Designing a minibinder against a SocA-like Panacea domain protein

The target is an antitoxin SocA-like, Panacea domain-containing protein from Mesorhizobium, possibly one domain of it. The binder is a 68-residue minibinder. No binder here has been made or tested; structures and binding effects alike are computed.

Target sequence: MTDANDEEVRTKNVAHYIISHSRPDKLGATKLNKVMWDADVAHYRHYGSTITGQESYIRMPQGPVPNRLKVALATLEQDGKIVLRPVETPVGVRHEFIAIEPMSPAEFPVEALEILHSAIDAICSLSAAEASAATHDALWDNIHNGQQMPIRAAAIIPGDLQPDDIDWALEAIRTAPE
Starting binder sequence: MKKLSKKELIAIGIIAIKALKKHDEKFPLSEEEIQELLEYLRIMLVGALNVSEADVTFALEEAQKIEQ

Folding the sequences together gives this model.
Amino acid sequence: MTDANDEEVRTKNVAHYIISHSRPDKLGATKLNKVMWDADVAHYRHYGSTITGQESYIRMPQGPVPNRLKVALATLEQDGKIVLRPVETPVGVRHEFIAIEPMSPAEFPVEALEILHSAIDAICSLSAAEASAATHDALWDNIHNGQQMPIRAAAIIPGDLQPDDIDWALEAIRTAPE
Amino acid sequence: MKKLSKKELIAIGIIAIKALKKHDEKFPLSEEEIQELLEYLRIMLVGALNVSEADVTFALEEAQKIEQ
């Protein structure tokens, strides 16, 4: 069964790369979703496109979820590229992703690799509690489960405004030549 | 979250509109995409800042005029 479209293939390749360059004990399903979201948002912000080709993710209780990621992971496992390993924890079973055939960095442009590795490092260093909390931004908070989370909205709209930012904007209004 | 004056809300709107325009200059957006972004911006400001829809709509209209 071949991949049907470019978005699905790109999503599969991004997931494969993240799994290949993460420790299995530091990457779970929630963190995988978060890494993909952060990387696509950052790439869109800087380059006007996403690495996966997705334009939106789905709002879910654990955070934004890429479209067709379940299919992508199933394909990777079917092709012998990864294995999902169940691991018992005090709170239940979670799955680790084991790269059987790791994906080479050569499959991606340098700018995408820089963003992917930055996202991997930032998210995989978090505790489970920290990763869960990091998924609750203003966009996520203000829409409902099952709704689309546009990458453009997350990338373009400032997510965290501080009192200093407000003061800066007020000063800019007073002094702007334009 | 502190209670915001209308002037402060307009300032927040200006920051957001500037970010949208800067992106649009580099990576052009369709009018439909711009309207979608403005709708999500309204939703986020109402929820995140606990202000009325009417106040946010007014502030964004004023911010857009300033940023023309």
């Amino acid at each position: 069964m071949t991949d049907a479209n470019d978005e699905e293939v790109r999503t599969k390749n991004v997931a494969h790369y993240i799994i290949s360059h993460s420790r299995p004990d530091k990457l779970g399903a929630t963190k995988l979703n978060k890494v993909m979201w952060d990387a696509d948002v950052a790439h869109y912000r800087h380059y006007g496109s996403t690495i996966t080709g997705q334009e939106s993710y789905i709002r879910m209780p654990q955070g934004p979820v890429p479209n067709r990621l379940k299919v992508a992971l199933a394909t990777l496992e079917q092709d012998g590229k990864i294995v999902l390993r169940p691991v018992e924890t005090p709170v239940g079973v979670r799955h680790e992703f084991i790269a059987i055939e790791p994906m080479s960095p050569a499959e991606f442009p340098v700018e995408a690799l820089e963003i992917l590795h930055s996202a991997i490092d930032a998210i995989c260093s978090l505790s489970a509690a920290e990763a869960s909390a990091a998924t609750h931004d203003a966009l996520w908070d203000n829409i409902h489960n099952g709704q689309q989370m546009p990458i453009r909205a997350a990338a373009i709209i400032p997510g965290d405004l501080q009192p200093d930012d407000i003061d800066w904007a007020l000063e800019a209004i007073r002094t702007a030549p334009e | 979250m502190k209670k915001l004056s209308k002037k402060e809300l307009i300032a927040i709107g200006i920051i957001a509109i500037k970010a949208l325009k800067k992106h649009d200059e580099k990576f052009p957006l369709s009018e439909e995409e711009i309207q979608e972004l403005l709708e999500y911006l309204r939703i986020m400001l109402v929820g995140a800042l606990n202000v009325s829809e009417a106040d946010v709509t007014f502030a964004l209209e004023e911010a857009q005029k300033i940023e023309q």

In the starting model, binder helices 1 and 2 do most of the contacting. From helix 1, I12 and I15 meet the target's L161, A11 meets the target's A169 and L170, and H23 hydrogen-bonds to the target's Y44. In the loop that follows, F27 sits against the target's H46, Y47 and G48. From helix 2, E33 and E36 form salt bridges with the target's R152, Y40 hydrogen-bonds to the backbone of the target's Q148, and L37 and M44 cover apolar target residues including A153 and I157. This is the first working design. Each variant below is compared with the working design of the moment and replaces it only if predicted to bind better.

1. What happens to binding if we go with K18M, F27L and M44L together?
Result: It is predicted to get much weaker, so the working design stays. K18 (helix 1) only grazes the target's W168, F27 (loop) lies against H46, Y47 and G48, and M44 (helix 2) covers the target's A138, L139 and I157. The variant's model is too uncertain to show what replaces these contacts. Losing the aromatic ring at 27 may hurt, but the three replacements can't be separated.

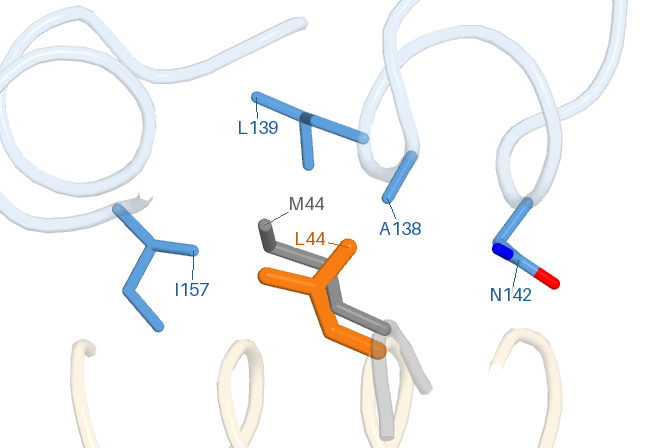
Close-up of M44L, with the old side chain in gray, the new one in orange, and target residues A138, L139, N142 and I157 in blue. Here and below, any dashes link polar atoms that lie close in one sampled model; only those that persist from model to model count as bonds in the text.

2. What are K18R, L41T and L49N likely to do to binding?
Result: Likely enhance it, by a large predicted margin; this becomes the working design. In helix 1, R18 rests more firmly on the target's W168 than K18 did. In helix 2, T41 keeps only light contact with the target's I157 and L161, where L41 held I157 more closely. N49, also in helix 2, hydrogen-bonds to the backbone of the target's L161, while L49 had no lasting contact. Asparagine's polar side chain can make such a bond and leucine's cannot, a plausible but unisolated reason for the gain.

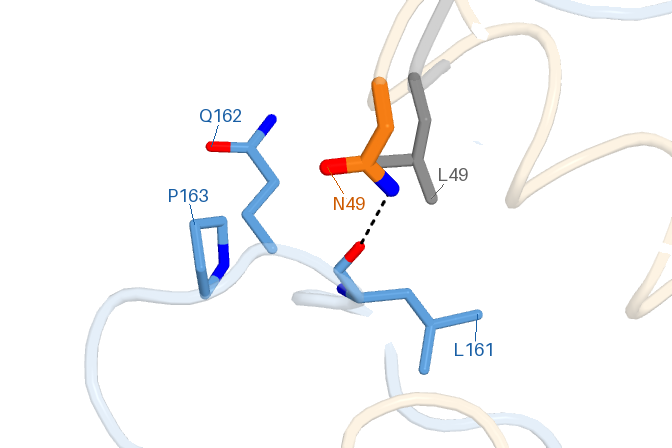
Close-up of L49N, with target residues L161, Q162 and P163.

3. Can I order E8A, E36Q and N49R without worrying about losing binding?
Result: No, binding is predicted to drop sharply, and the working design stays. E8 (helix 1) loses its contact with the target's I166. E36 (helix 2) gives up both P150 and its salt bridge with the target's R152, and position 49 loses its hydrogen bond to L161. Glutamine is neutral, so it can't form that salt bridge, which probably contributes.

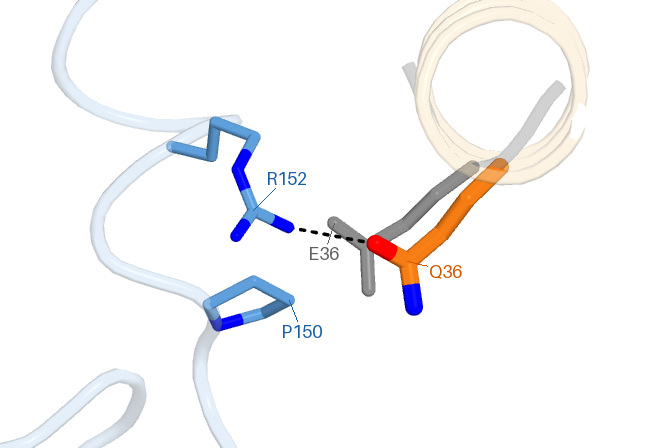
Close-up of E36Q, with target residues P150 and R152.

4. Should I expect A11N, N49T and I66V to boost binding?
Result: No, expect a steep decline; the working design is unchanged. A11 (helix 1) touches the target's I166, A169 and L170, whereas N11 meets I173 instead. T49 (helix 2) loses the hydrogen bond to L161 and just brushes I166. V66 (helix 3) no longer reaches the target's A176. Asparagine is larger and more polar than alanine, which may suit this apolar patch poorly.

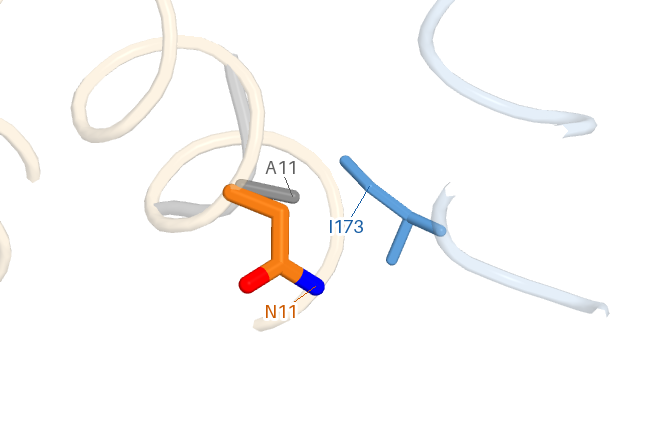
Close-up of A11N, with the old binder laid onto the new pose and target residue I173 drawn.

5. Is the trio H23N, E36D and I43E expected to be affinity-enhancing or affinity-reducing?
Result: Expected to be strongly reducing, so the working design stays. H23 (helix 1) sits against the target's Y44 and I156. In helix 2, E36 touches P150 and pairs with R152, while I43 lies on the target's N142. The new complex isn't modelled confidently enough to read its contacts. Aspartate is shorter than glutamate and may reach R152 less well, though any of the three could be responsible.

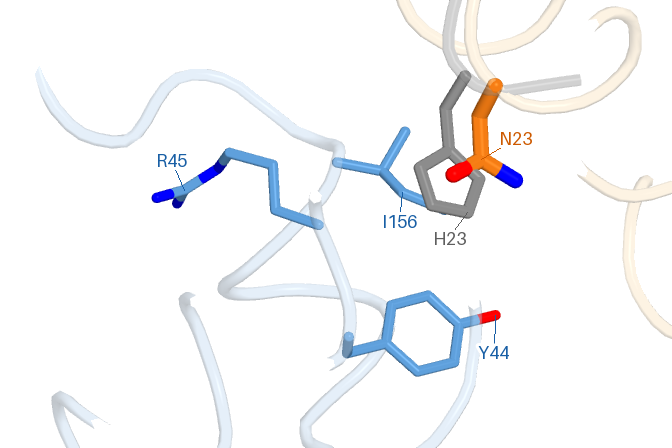
Close-up of H23N, with target residues Y44, R45 and I156.

6. In terms of binding, is the E33D, M44F and L45F variant an improvement or a regression over the working design?
Result: A regression, and a large one by prediction; nothing carries forward. All three positions are in helix 2. D33 keeps both the contact and the salt bridge with the target's R152. F44 holds I157 and adds G159 but leaves A138 and L139, and F45 loses L45's contact with L161. Phenylalanine's bulky ring may fit poorly at 44 or 45; the variant doesn't say which matters.

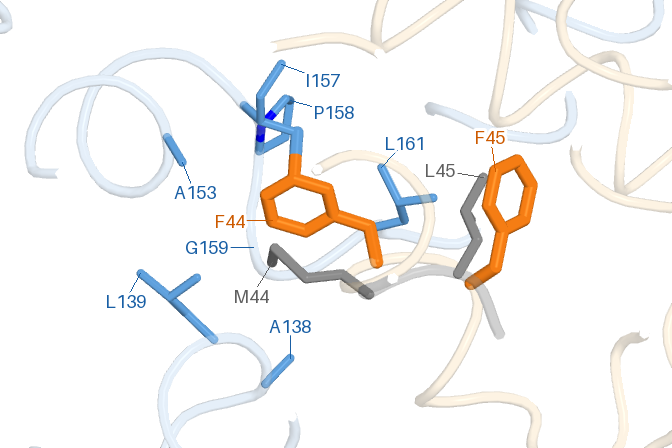
Close-up of M44F and L45F, with target residues A138, L139, A153, I157, P158, G159 and L161.

7. What happens to binding if we go with A11K, I43K and A48V?
Result: It is predicted to weaken greatly, and the working design stays. A11 (helix 1) faces the target's I166, A169 and L170. In helix 2, I43 rests on N142, and A48 lightly touches N142, L161 and Q162. No trustworthy pose emerges for the variant. A long, charged lysine at 11 would probably be unwelcome beside those apolar residues, but the effects are mixed.

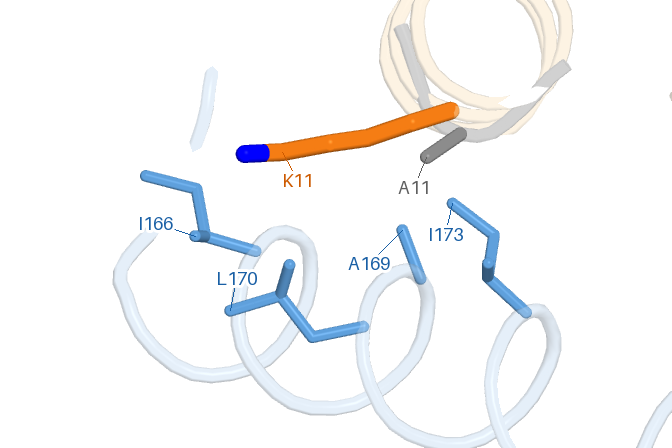
Close-up of A11K, with target residues I166, A169, L170 and I173.

8. What are R18Y and I66V likely to do to binding?
Result: Likely diminish it, so the working design stays. Y18 (helix 1) still lies against the target's W168, as R18 did. V66 (helix 3) has only a faint contact with A176, where I66 had a firmer one. Valine's smaller side chain may explain that loosening, but not necessarily the whole decline.

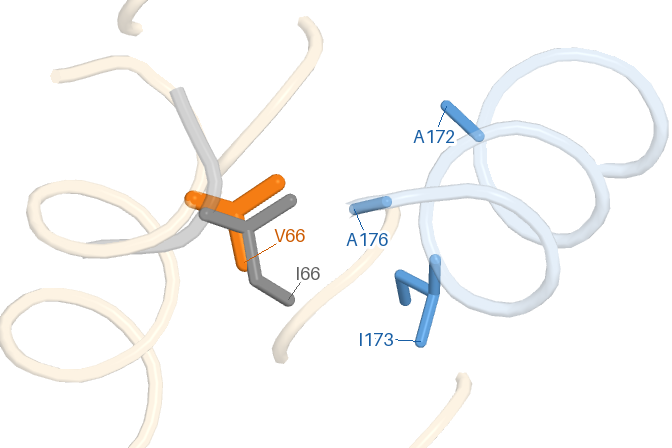
Close-up of I66V, with target residues A172, I173 and A176.

9. Can I order A16L and I66H without worrying about losing binding?
Result: No, binding likely drops, and the working design holds. L16 (helix 1) gains firmer contact with the target's I157 and P158 than A16 had with P158 and L161. H66 (helix 3) leaves A176 and only skims A172 and I173. Histidine is more polar than isoleucine, a possible reason for the poorer fit; the extra contact at 16 evidently doesn't compensate.

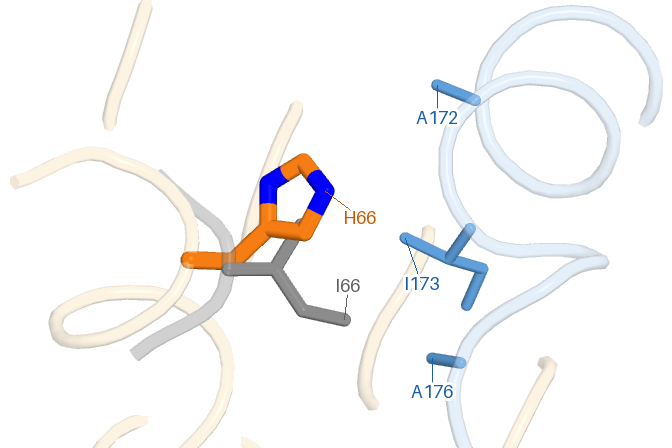
Close-up of I66H, with target residues A172, I173 and A176.

10. Should I expect L4F and I66L to boost binding?
Result: No, expect a decline; the working design stays. L4, in the loop before helix 1, touches the target's P163, while F4 turns to I166. L66 (helix 3) has just a slight hold on I173 and A176. Leucine is as apolar as isoleucine, so the contacts offer no clear reason beyond that weaker hold.

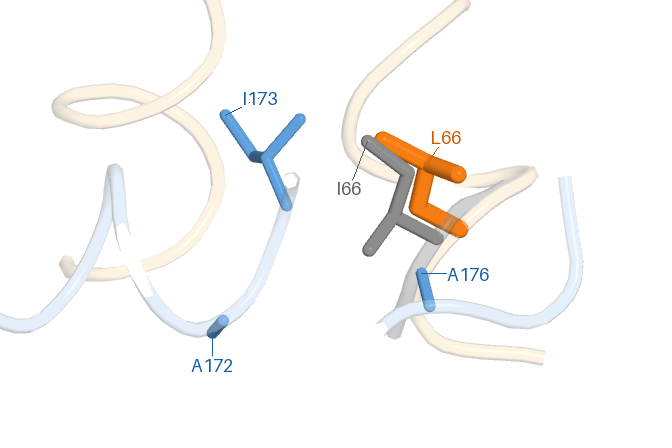
Close-up of I66L, with target residues A172, I173 and A176.

11. Is the set A19M, L37E and L45Y expected to be affinity-enhancing or affinity-reducing?
Result: Expected to be strongly reducing, and the working design is kept. M19 (helix 1) stays on the target's P158, as A19 did. In helix 2, E37 gains a salt bridge with R152 but loses A153 and I157, and Y45 keeps only a trace of L45's contact with L161. A charged side chain probably suits the apolar part of this site badly, even with R152 close by.

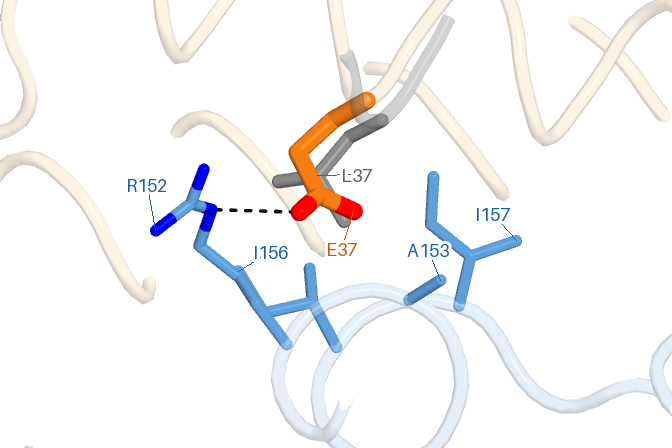
Close-up of L37E, with target residues R152, A153, I156 and I157.

12. In terms of binding, is the I12M, F27L and E36D variant an improvement or a regression over the working design?
Result: A regression, again predicted to be large; the working design stays. I12 (helix 1) covers the target's L161, Q162 and P163, F27 (loop) meets H46, Y47 and G48, and E36 (helix 2) touches P150 and pairs with R152. The variant's pose is too unsure to show what becomes of them. Leucine lacks phenylalanine's ring, one possible cause among three.

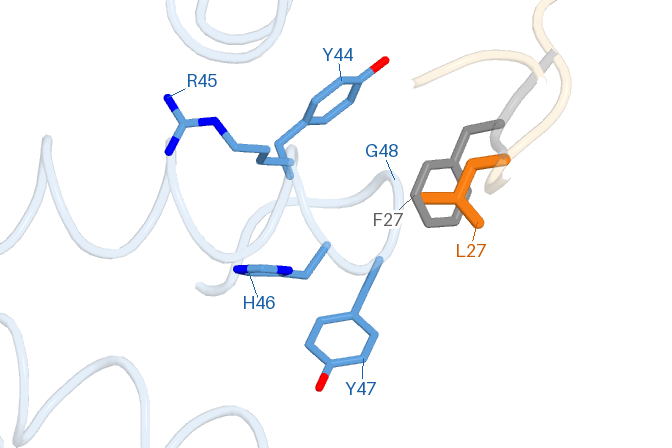
Close-up of F27L, with target residues Y44, R45, H46, Y47 and G48.

13. What happens to binding if we go with A11G and I43E?
Result: It is predicted to become much weaker, so the working design remains. G11 (helix 1) barely meets the target's A169 and I173, having lost A11's contacts with I166 and L170. E43 (helix 2) has only a loose contact with N142. Glycine has no side chain to fill the space, which may matter, though I43E could equally be to blame.

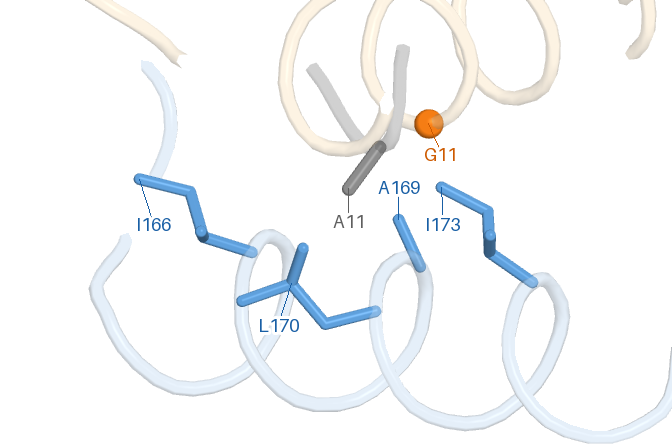
Close-up of A11G, with target residues I166, A169, L170 and I173.

14. What are I14L, L45I and V56A likely to do to binding?
Result: Likely enhance it, and this variant becomes the working design. L14 (helix 1) keeps the target's W168 and I173 but gives up A169. I45 (helix 2) loses L45's contact with L161, and position 56 (helix 3) has no lasting contact before or after. Elsewhere, I15 gains D165 and A169, and H23 regains its hydrogen bond to Y44. Position 14 stays apolar, but the contacts don't show which replacement helps.

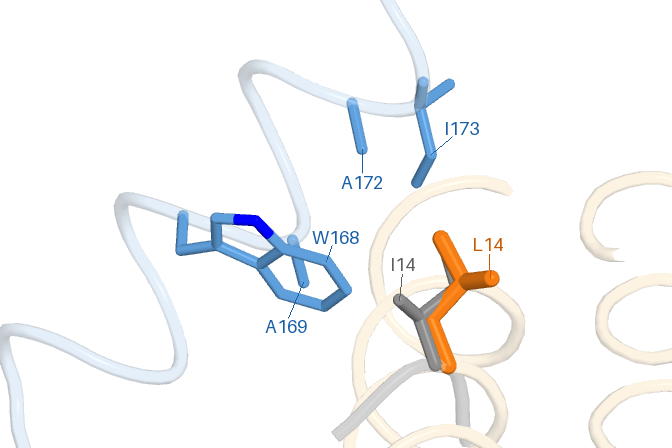
Close-up of I14L, with target residues W168, A169, A172 and I173.

15. Can I order L14K, H23N and M44E without worrying about losing binding?
Result: No, binding is predicted to fall steeply, and the working design stays. K14 (helix 1) leaves W168 and I173 for a glancing touch on the target's A172. N23 (helix 1) keeps the hydrogen bond to Y44 and the contact with I156 but no longer lies against Y44. E44 (helix 2) hydrogen-bonds to the backbone of L139 and keeps I157, losing A138. Charge at 14 and 44, amid apolar target residues, is a likely burden.

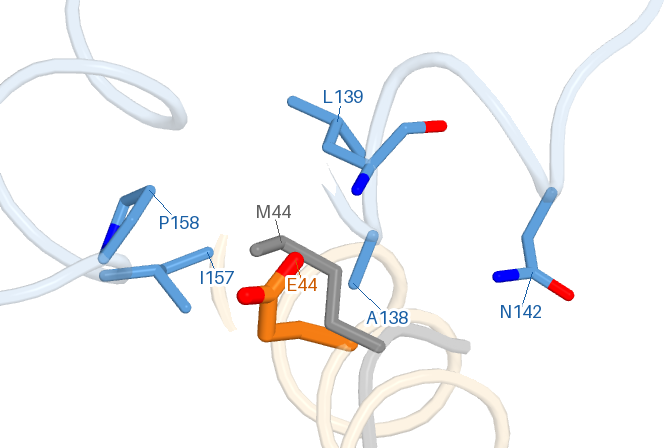
Close-up of M44E, with target residues A138, L139, N142, I157 and P158.

16. Should I expect I15T and L38I to boost binding?
Result: Yes, a boost is likely, and this variant becomes the working design. T15 (helix 1) keeps the target's P158 and L161 but drops D165, I166 and A169. Position 38 (helix 2) has no lasting target contact either way. I12 regains L161 and Q162, and E8 gains P163, while H23 loses its hydrogen bond to Y44. These mixed changes don't clearly explain the gain.

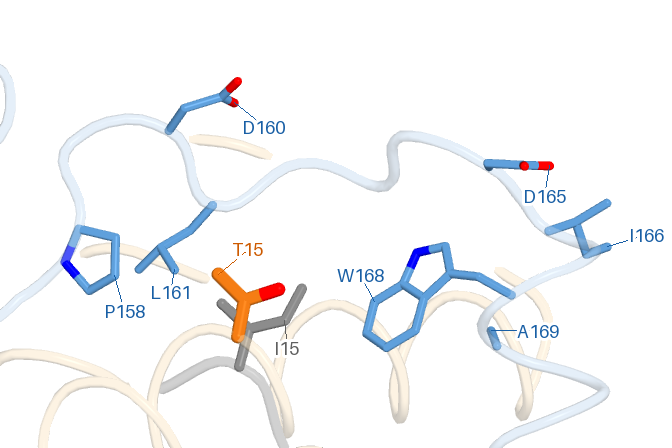
Close-up of I15T, with target residues P158, D160, L161, D165, I166, W168 and A169.

The best design overall is this last working design. It carries I14L, I15T, K18R, L38I, L41T, L45I, L49N and V56A, and is predicted to bind far better than the starting design.

Final binder sequence: MKKLSKKELIAIGLTAIRALKKHDEKFPLSEEEIQELIEYTRIMIVGANNVSEADATFALEEAQKIEQ

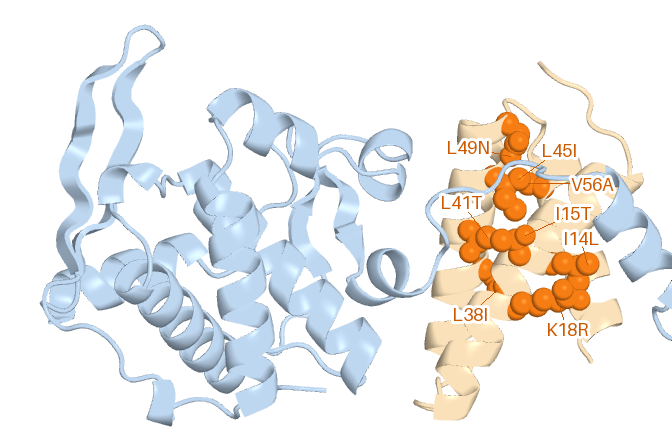
The whole final complex, with the target in pale blue, the binder in pale orange, and side chains that differ from the start as orange spheres.

What this target wants from a binder

Every variant combined replacements, so these are leanings of the predictions, not proven rules.

On helix 2, the predictions favor apolar side chains at 37 and 44, against the target's A153, I156 and I157 and its A138, L139 and I157. Leucine, phenylalanine and glutamate at 44 all appear in losing variants, so methionine is the safe choice. Keep glutamate at 36 for the target's R152 and P150; glutamine and aspartate both appear only in losses. E33 also pairs with R152, but E33D keeps that pairing in a losing variant, so its own effect is open. Keep isoleucine at 43 and avoid charge there. Asparagine at 49 can bond to the backbone of L161; arginine and threonine lose that bond.

On helix 1, position 11 favors alanine: small, but not glycine, and neither polar nor charged. Position 14 accepts isoleucine or leucine, but lysine fares badly. Position 15 tolerates threonine. Arginine at 18 suits W168, though contact there isn't enough by itself, as R18Y suggests.

At the edge, keep H23 near Y44 and the aromatic F27 against H46, Y47 and G48. Isoleucine at 66 is also best left alone: valine, histidine and leucine all appear in losing variants, although 66 is not among the final design's main contacts.

Above all, avoid trading a well-fitted apolar contact for a new charge or a bulkier ring. New contacts alone do not reliably bring better predicted binding.